The target was the head-tail adaptor protein from Massilia.

Target sequence: MAAPFKCDEKVTVQRRTTVTDPDSGVELDDWIDFLVRYWAHVQDTLPSRSESTKNGMHMATQPARMRMQAAAAVNTEMRVILHSRGDRVAQIISGPAMLDDRVHYEFMIEGFKHG

Starting antibody Fv, numbered sequentially along each chain: VH: EVKLVESGGGLVKPGGSLKLSCAASGFTFSDYEMSWVRQTPEKRLEWVATISQDGTITYSLDSVKGRFTFFRDNARNTLYLQMSSLRSEDTAMYFCSRLLAKYGLLYWGQGTLVTVSS VL: DVLMTQTPLSLPVGLGDQASISCRSSQSLEGENGNYLLEWYLQKPGQSPKLLIYKASNRLSGVPDRFSGSGSGTDFTLKISRVEAEDLGVYYCFQDFGEPPTFGGGTKLEIK

Here is the predicted structure of the unmutated complex.
């Protein structure tokens, strides 16, 4: 008897903030921590059969499914640092979706690799 | 200057209750996750719990679940630990600490002593 | 739980000597590209613990360069190249990859 998945990877979720430079009036983007060293389940999924092309180059994606305890307002404007994977950064591309256990949210996340 | 000051410790009998506080200053408290760490009389350190910036998520040792409640009041820059059903093994110096993704437990308070003894 | 075993438990050294403290985990802490959520803390007598080393090998700003951390997988080492009197205290390693996060049992550095 076991849970259908385990949240056994440490991640950090980051959100954007903007600050206005008071001298120039230019808004500057920055990433700040939102959930720090938080437990998640991250399962790589097979790349889409249609690989994305960007600026005339083929880019292979690294899609994954991420699950974590439902509570904070994690959303698709945020990014994830995967501490078990060399602090690799992935974008949150969809979610949150509440799982049937009413405890966890599911997200789709995606990084890129050259290929 | 980052400053964390714990209070509320004392002597309590087994089964008793205490409420610990951690007053924070010198930083934007609501931007940081906070942790409780305790040090036993044998000088062993144990992580006890971590609470998210808005207080909506807590993660704690299984041995304290159901007995310890963790919460924060961001308007008062204060972290709280409500302890109940205390046991002798809960005897420790309790520290609060600020958690950062890059650095871990970067700043620590001075600690407050909890002694559970008949 | 991930057990963090520190050796030695007590380390008497002379001033100016090199000290080496070992921390071994019961499970690999290794992620891709060698990143680790492993820190070293020093608790001086009568004080709270203070961070020295983060991500196994990076010194916190203000920590003297005589401190160095190294290691991978299950074996991590903190070295002090020239021990000074101010280095007295108890050193702890801490891992935050396994659930729950755990500290080592501590190594007391004593100046003779």
């Amino acid at each position: 008897m076991a849970a259908p998945f385990k949240c056994d990877e440490k991640v950090t979720v980051q959100r954007r903030t903007t600050v206005t430079d008071p001298d120039s009036g230019v808004e500057l983007d920055d990433w700040i921590d939102f959930l720090v060293r938080y437990w998640a389940h991250v399962q790589d999924t097979l790349p889409s059969r249609s690989e994305s092309t960007k600026n005339g180059m083929h880019m292979a994606t690294q899609p994954a499914r991420m699950r974590m305890q439902a509570a904070a307002a994690v959303n698709t404007e945020m990014r994830v640092i995967l501490h078990s994977r060399g602090d690799r950064v992935a974008q949150i591309i969809s979610g949150p979706a509440m799982l049937d256990d009413r405890v966890h949210y599911e997200f789709m996340i995606e990084g890129f690799k050259h290929g | 200057e980052v400053k964390l000051v714990e209070s509320g410790g004392g002597l309590v009998k087994p089964g008793g209750s205490l409420k610990l506080s951690c007053a924070a200053s010198g930083f934007t408290f609501s931007d940081y996750e906070m942790s409780w760490v305790r040090q036993t009389p044998e000088k062993r350190l144990e992580w006890v719990a971590t609470i998210s910036q808005d207080g909506t998520i807590t993660y704690s040792l299984d041995s304290v679940k159901g007995r310890f409640t963790f919460f924060r009041d961001n308007a008062r820059n204060t972290l709280y630990l409500q302890m109940s059903s205390l046991r002798s093994e809960d005897t420790a110096m309790y520290f609060c600490s600020r958690l950062l993704a890059k650095y871990g437990l970067l700043y620590w308070g001075q600690g407050t002593l909890v002694t559970v003894s008949s | 739980d991930v057990l963090m075993t520190q050796t030695p438990l007590s380390l008497p050294v002379g001033l100016g000597d090199q000290a080496s403290i070992s921390c071994r985990s019961s499970q690999s802490l290794e992620g891709e590209n060698g990143n680790y959520l492993l820190e070293w803390y020093l608790q001086k007598p009568g004080q709270s613990p203070k961070l020295l080393i983060y991500k196994a090998s990076n010194r916190l700003s203000g920590v003297p360069d005589r401190f160095s951390g190294s290691g991978s997988g299950t074996d991590f080492t903190l070295k002090i190249s020239r021990v000074e009197a101010e280095d007295l205290g108890v050193y702890y390693c801490f891992q935050d990859f396994g659930e729950p996060p755990t500290f080592g049992g501590g190594t007391k550095l004593e100046i003779k």

All structures and binding outcomes here came from computation, and none was measured.

VH Ile57Glu underperformed the starting design in silico by a wide margin. Ile57, in CDR-H2, had rested against the target's Leu35, Tyr38, Ala71 and Ala72, whereas the variant could not be placed reliably. Burying a charge in this largely nonpolar patch was probably costly.

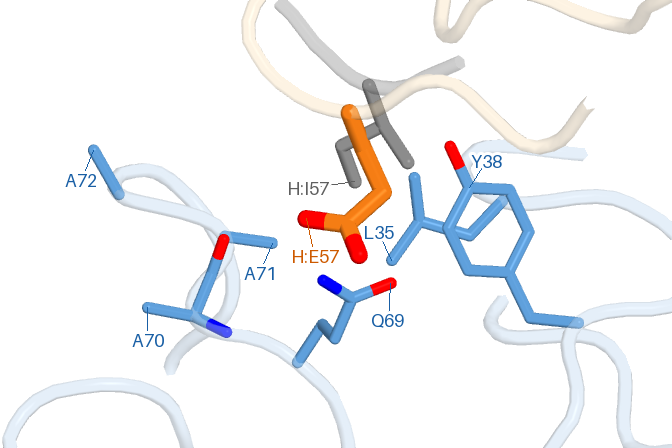
VH Ile57Glu, with the old side chain gray, the new one orange and target residues, including Leu35, Tyr38, Ala71 and Ala72, blue. Throughout, dashed lines are the polar contacts of just the one model drawn; the text goes by what most predictions agree on, which may be fewer bonds.

VL Glu30His was predicted to stabilize the complex and became the reference. Glu30, in CDR-L1, had no consistent contact, and histidine only grazed the target's Ser84. Hydrogen bonds from VL Glu32 and Asn35 to the backbone of target Ser84 and Gly86 disappeared, so the contacts did not explain the gain.

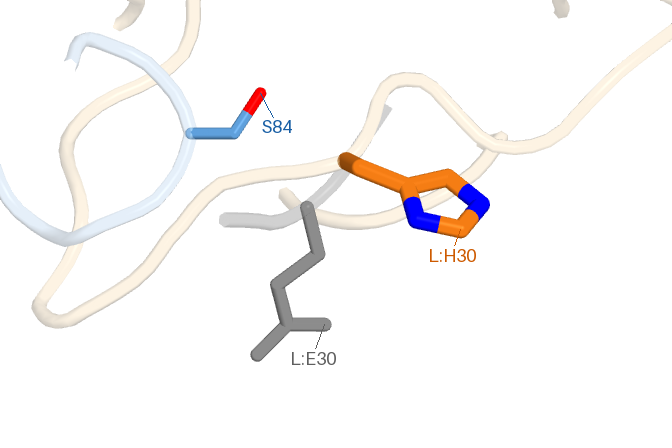
VL Glu30His beside target Ser84.

VH Tyr59Ile + VL His30Asn underperformed the reference in silico. Isoleucine in CDR-H2 lay against target Tyr38, as tyrosine had. Asparagine lost the light contact with target Ser84, although VL Asn35 regained its backbone hydrogen bond. The loss of either ring could have been responsible.

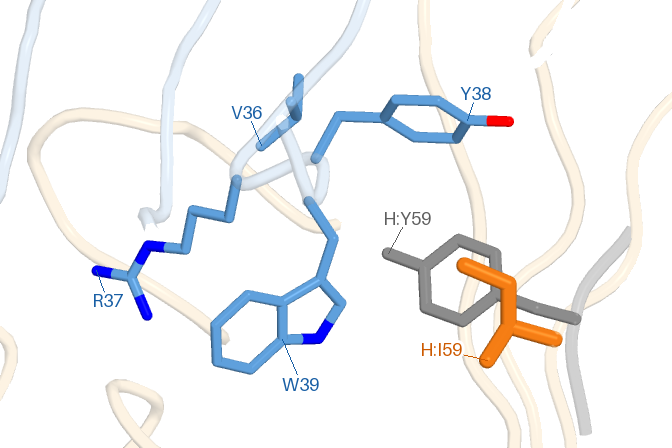
VH Tyr59Ile near target Val36, Arg37, Tyr38 and Trp39.

VH Gly104Ser was predicted to destabilize the complex severely. This CDR-H3 glycine had just brushed target Arg37, and with serine the binding mode became uncertain. The loop may have lacked room for a side chain, or needed a backbone shape that glycine adopts most easily.

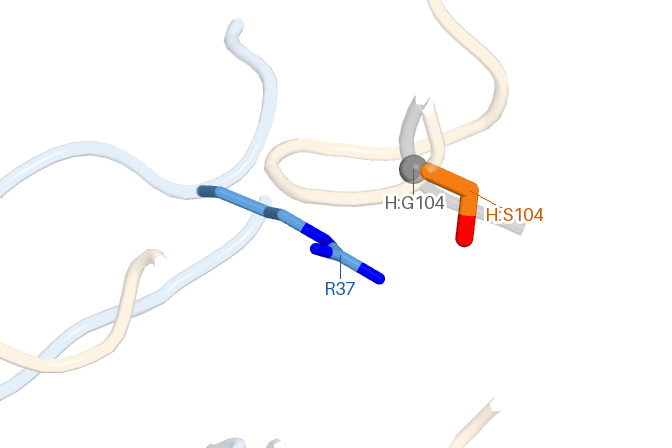
VH Gly104Ser, overlaid on the reference pose near target Arg37.

VH Tyr103Gly + VL Glu32Tyr also underperformed badly in silico. Tyr103, in CDR-H3, had made marginal contact with target Arg37, while Glu32, in CDR-L1, had leaned on target Arg85 and formed a salt bridge with Arg88. No dependable pose emerged. A floppier loop or the missing charge could have been the cause.

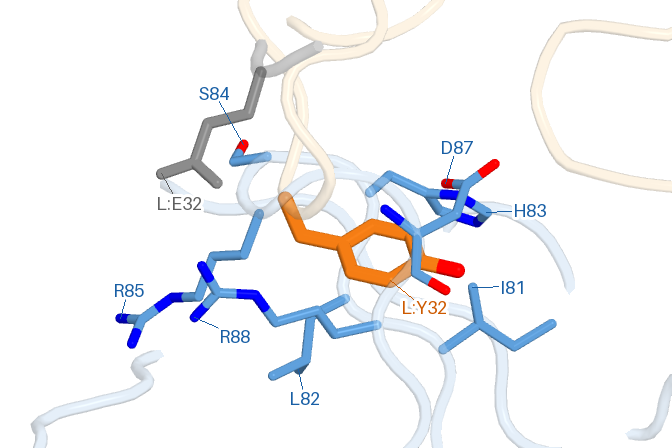
VL Glu32Tyr, overlaid on the reference pose near target Ser84, Arg85 and Arg88.

For VL His30Ser + Glu32Asp, the prediction was a less stable complex. Aspartate preserved the contacts with target Arg85 and Arg88 and added a backbone hydrogen bond to Ser84, which serine at position 30 did not steadily reach. Since the acid's contacts survived, suspicion fell on losing the histidine, though neither mutation was tested alone.

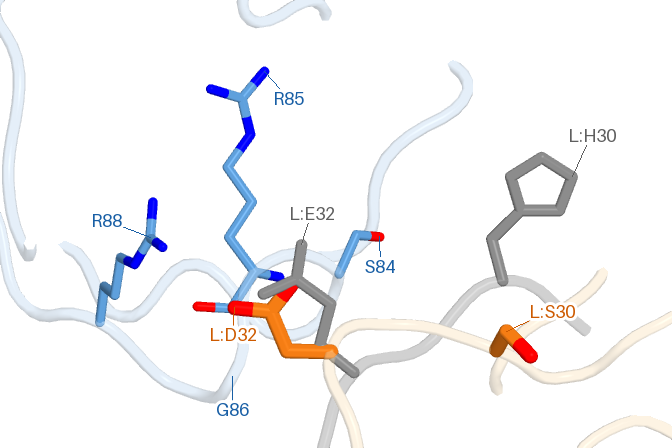
VL His30Ser + Glu32Asp near target Ser84, Arg85, Gly86 and Arg88.

VH Glu33Met + VL Asn35Lys outperformed the reference in silico and replaced it. In CDR-H1, methionine gave up a hydrogen bond to the backbone of target Val36 but covered both Leu35 and Val36, a natural match for a nonpolar side chain. In CDR-L1, lysine settled against target Gly86 and Asp87, which asparagine had scarcely touched, and its charge may have suited the aspartate. The VL Phe97 backbone also gained a hydrogen bond to target Trp39. Either mutation could have supplied the benefit.

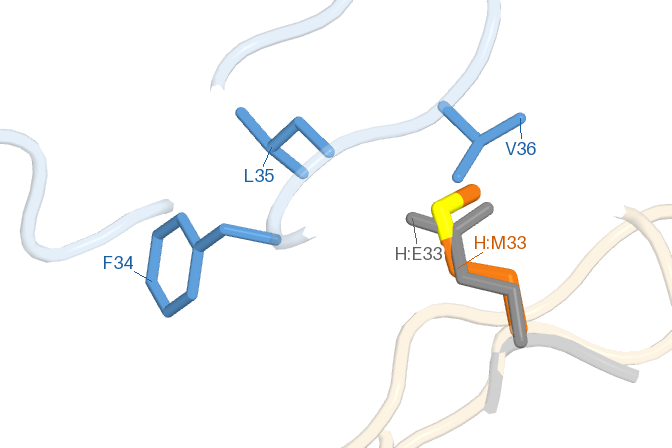
VH Glu33Met beside target Phe34, Leu35 and Val36.

VH Met33Thr left predicted stability about unchanged, and methionine was retained. The shorter threonine reached target Val36 but not Leu35. VH Ile57 picked up Leu35 instead and VH Tyr59 hydrogen-bonded to the backbone of target Arg37, perhaps making up the difference.

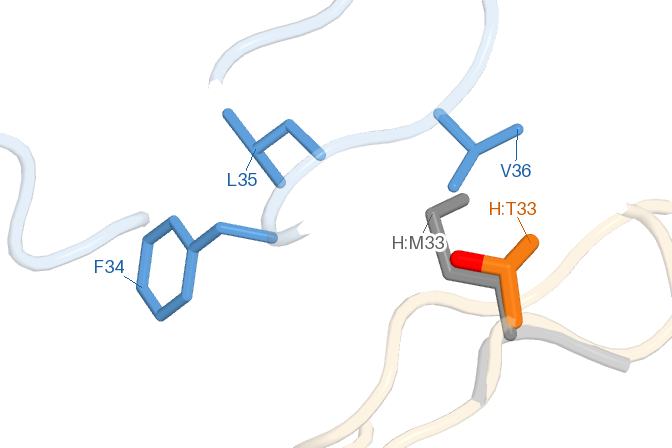
VH Met33Thr beside target Phe34, Leu35 and Val36.

A large predicted destabilization followed VH Gly104Asp + VL Glu39Asp. Glu39, in CDR-L1, had formed a salt bridge with target Arg37, the residue that Gly104 brushed, and the variant had no reliable placement. The shorter acid may have fallen short of the arginine, but the earlier serine result suggested that replacing the glycine was damaging enough.

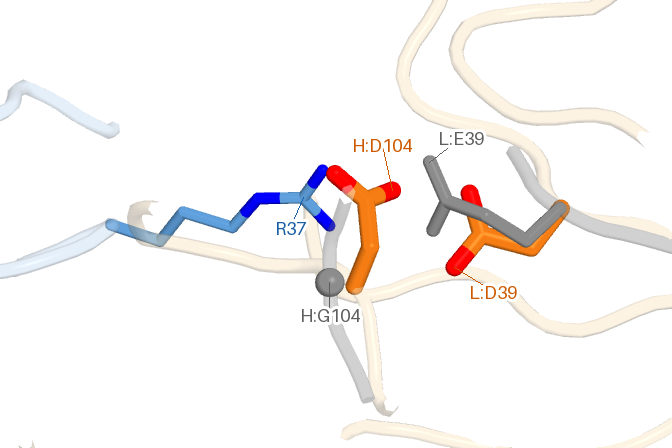
VH Gly104Asp + VL Glu39Asp, overlaid on the reference pose near target Arg37.

VH Tyr103Ser + VL Leu37Phe heavily underperformed in silico. Leu37, in CDR-L1, had nestled among target Lys10, Arg37 and His83, with Tyr103 at the fringe of Arg37. The variant's pose was unresolved. Phenylalanine may have crowded that space, or CDR-H3 may have needed its tyrosine for support.

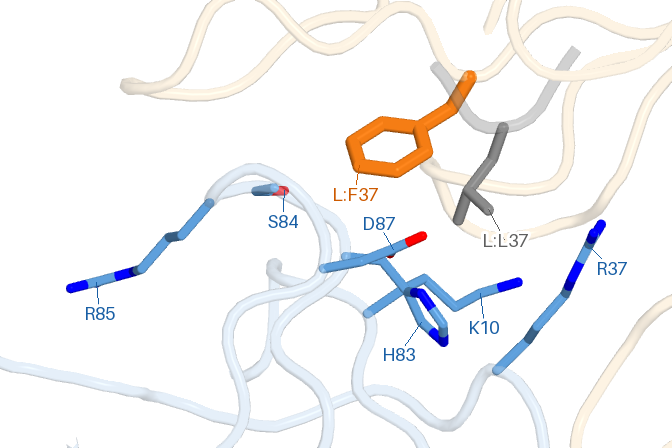
VL Leu37Phe, overlaid on the reference pose near target Lys10, Arg37 and His83.

VL Glu32His was predicted to destabilize the complex. Histidine lay against target Arg85 just as glutamate had, while VH Tyr59 lost contact with target Trp39. Although Glu32 showed no salt bridge in this reference, its charge plausibly still complemented the nearby target Arg85 and Arg88.

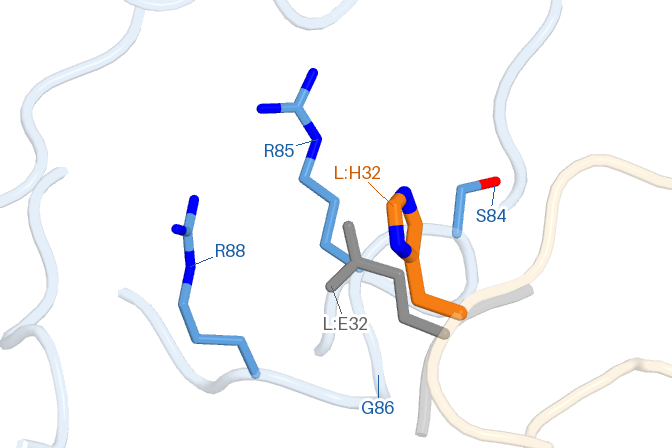
VL Glu32His near target Ser84, Arg85, Gly86 and Arg88.

VL Phe97Tyr + Glu99Asn performed on a par with the reference in silico and was not kept. Both CDR-L3 positions held their contacts with target Trp39, a backbone hydrogen bond from 97 and packing from 99. Neither interaction appeared to require the original side chain.

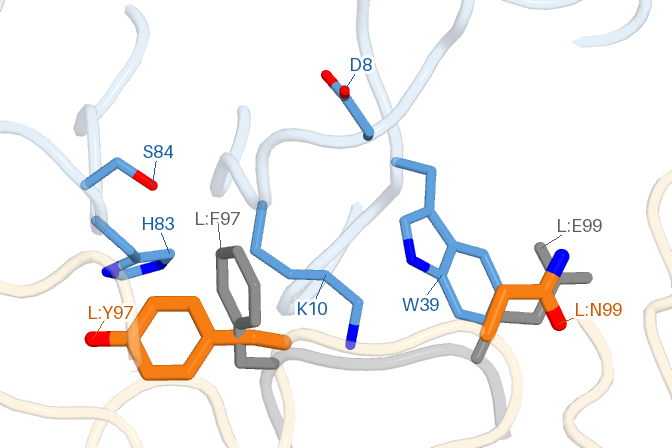
VL Phe97Tyr + Glu99Asn near target Asp8, Lys10, Trp39, His83 and Ser84.

VH Met33Trp + VL Phe97Asp was predicted to stabilize the complex and took over as the reference. Tryptophan kept the packing on target Leu35 and Val36 and added a hydrogen bond to the Phe34 backbone, which its ring NH could donate. Aspartate lost the backbone bond to target Trp39 and only skimmed that residue and Lys10, but VL Glu99 gained a hydrogen bond to Trp39. VL His30 traded a backbone bond to target Ser84 for packing, while VH Gln53 lost a bond to the target Asp33 backbone and VH Ile57 left target Ala72. Tryptophan seemed the likelier contributor, but it was not isolated.

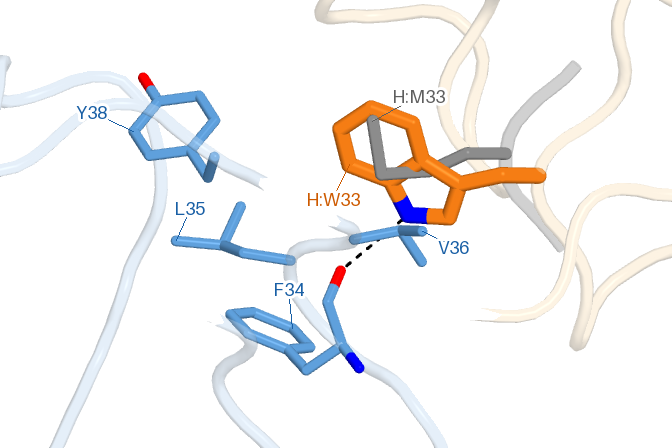
VH Met33Trp near target Phe34, Leu35, Val36 and Tyr38.

VH Tyr32Arg + Tyr103Ser underperformed dramatically in silico. The tyrosines, in CDR-H1 and CDR-H3, had only grazed target Ile32 and Arg37 respectively, yet the variant could not be placed with confidence. All three variants lacking Tyr103 fared this way, hinting at a structural role, although each carried a second mutation.

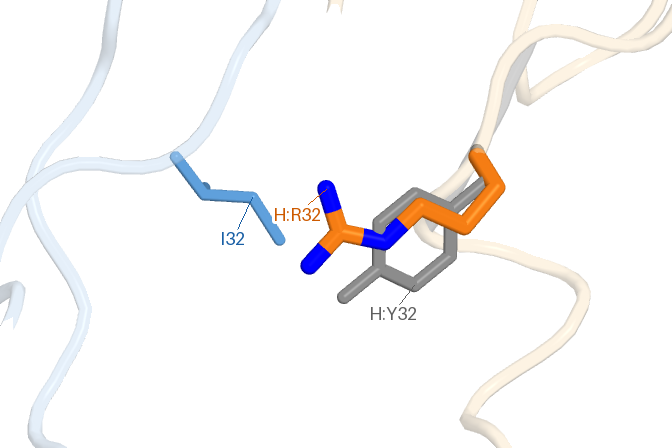
VH Tyr32Arg, overlaid on the reference pose near target Ile32.

The best design carried VH Glu33Trp and VL Glu30His + Asn35Lys + Phe97Asp. It far outperformed the starting design in silico, with a confidently modelled interface.

Final sequence: VH: EVKLVESGGGLVKPGGSLKLSCAASGFTFSDYWMSWVRQTPEKRLEWVATISQDGTITYSLDSVKGRFTFFRDNARNTLYLQMSSLRSEDTAMYFCSRLLAKYGLLYWGQGTLVTVSS VL: DVLMTQTPLSLPVGLGDQASISCRSSQSLHGENGKYLLEWYLQKPGQSPKLLIYKASNRLSGVPDRFSGSGSGTDFTLKISRVEAEDLGVYYCFQDDGEPPTFGGGTKLEIK

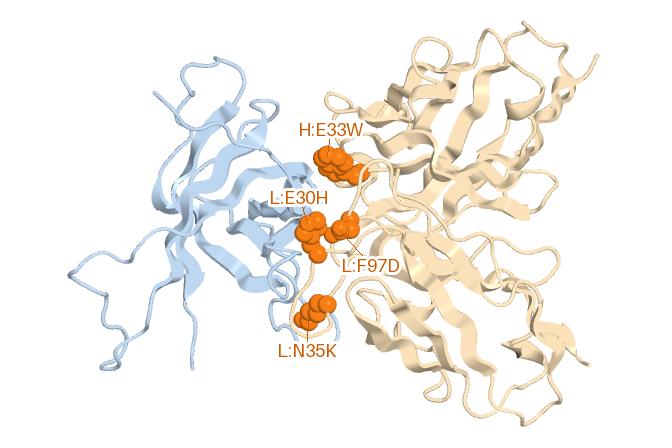
The final complex, with the target pale blue, the binder pale orange and side chains that differ from the start as orange spheres.

Overall, the predictions favored nonpolar VH side chains over the target's Leu35, Val36, Tyr38 and Ala71, supplied by Trp33, Ile57, Tyr59 and Leu99. Hydrogen bonds to the target's Phe34 backbone, from VH Trp33 and Gln53, accompanied this packing. Acids met the target's basic residues: VL Glu39 and Asp96 at Arg37, Asp96 also at Lys10, VL Glu32 near Arg85, and VH Asp31 at Arg15. VL Leu37 fitted among target Lys10, Arg37 and His83, VL His30 rested on target Ser84, and VL Lys35 and Lys55 faced target Asp87. Several of these positions were never varied, so their roles were inferred from the modelled contacts alone.

The predictions argued most directly against an acid at VH 57, a side chain at VH 104 and histidine in place of the acid at VL 32. Replacing VH Tyr103 or VL His30, or enlarging VL Leu37, also looked unfavorable, though only in paired mutations.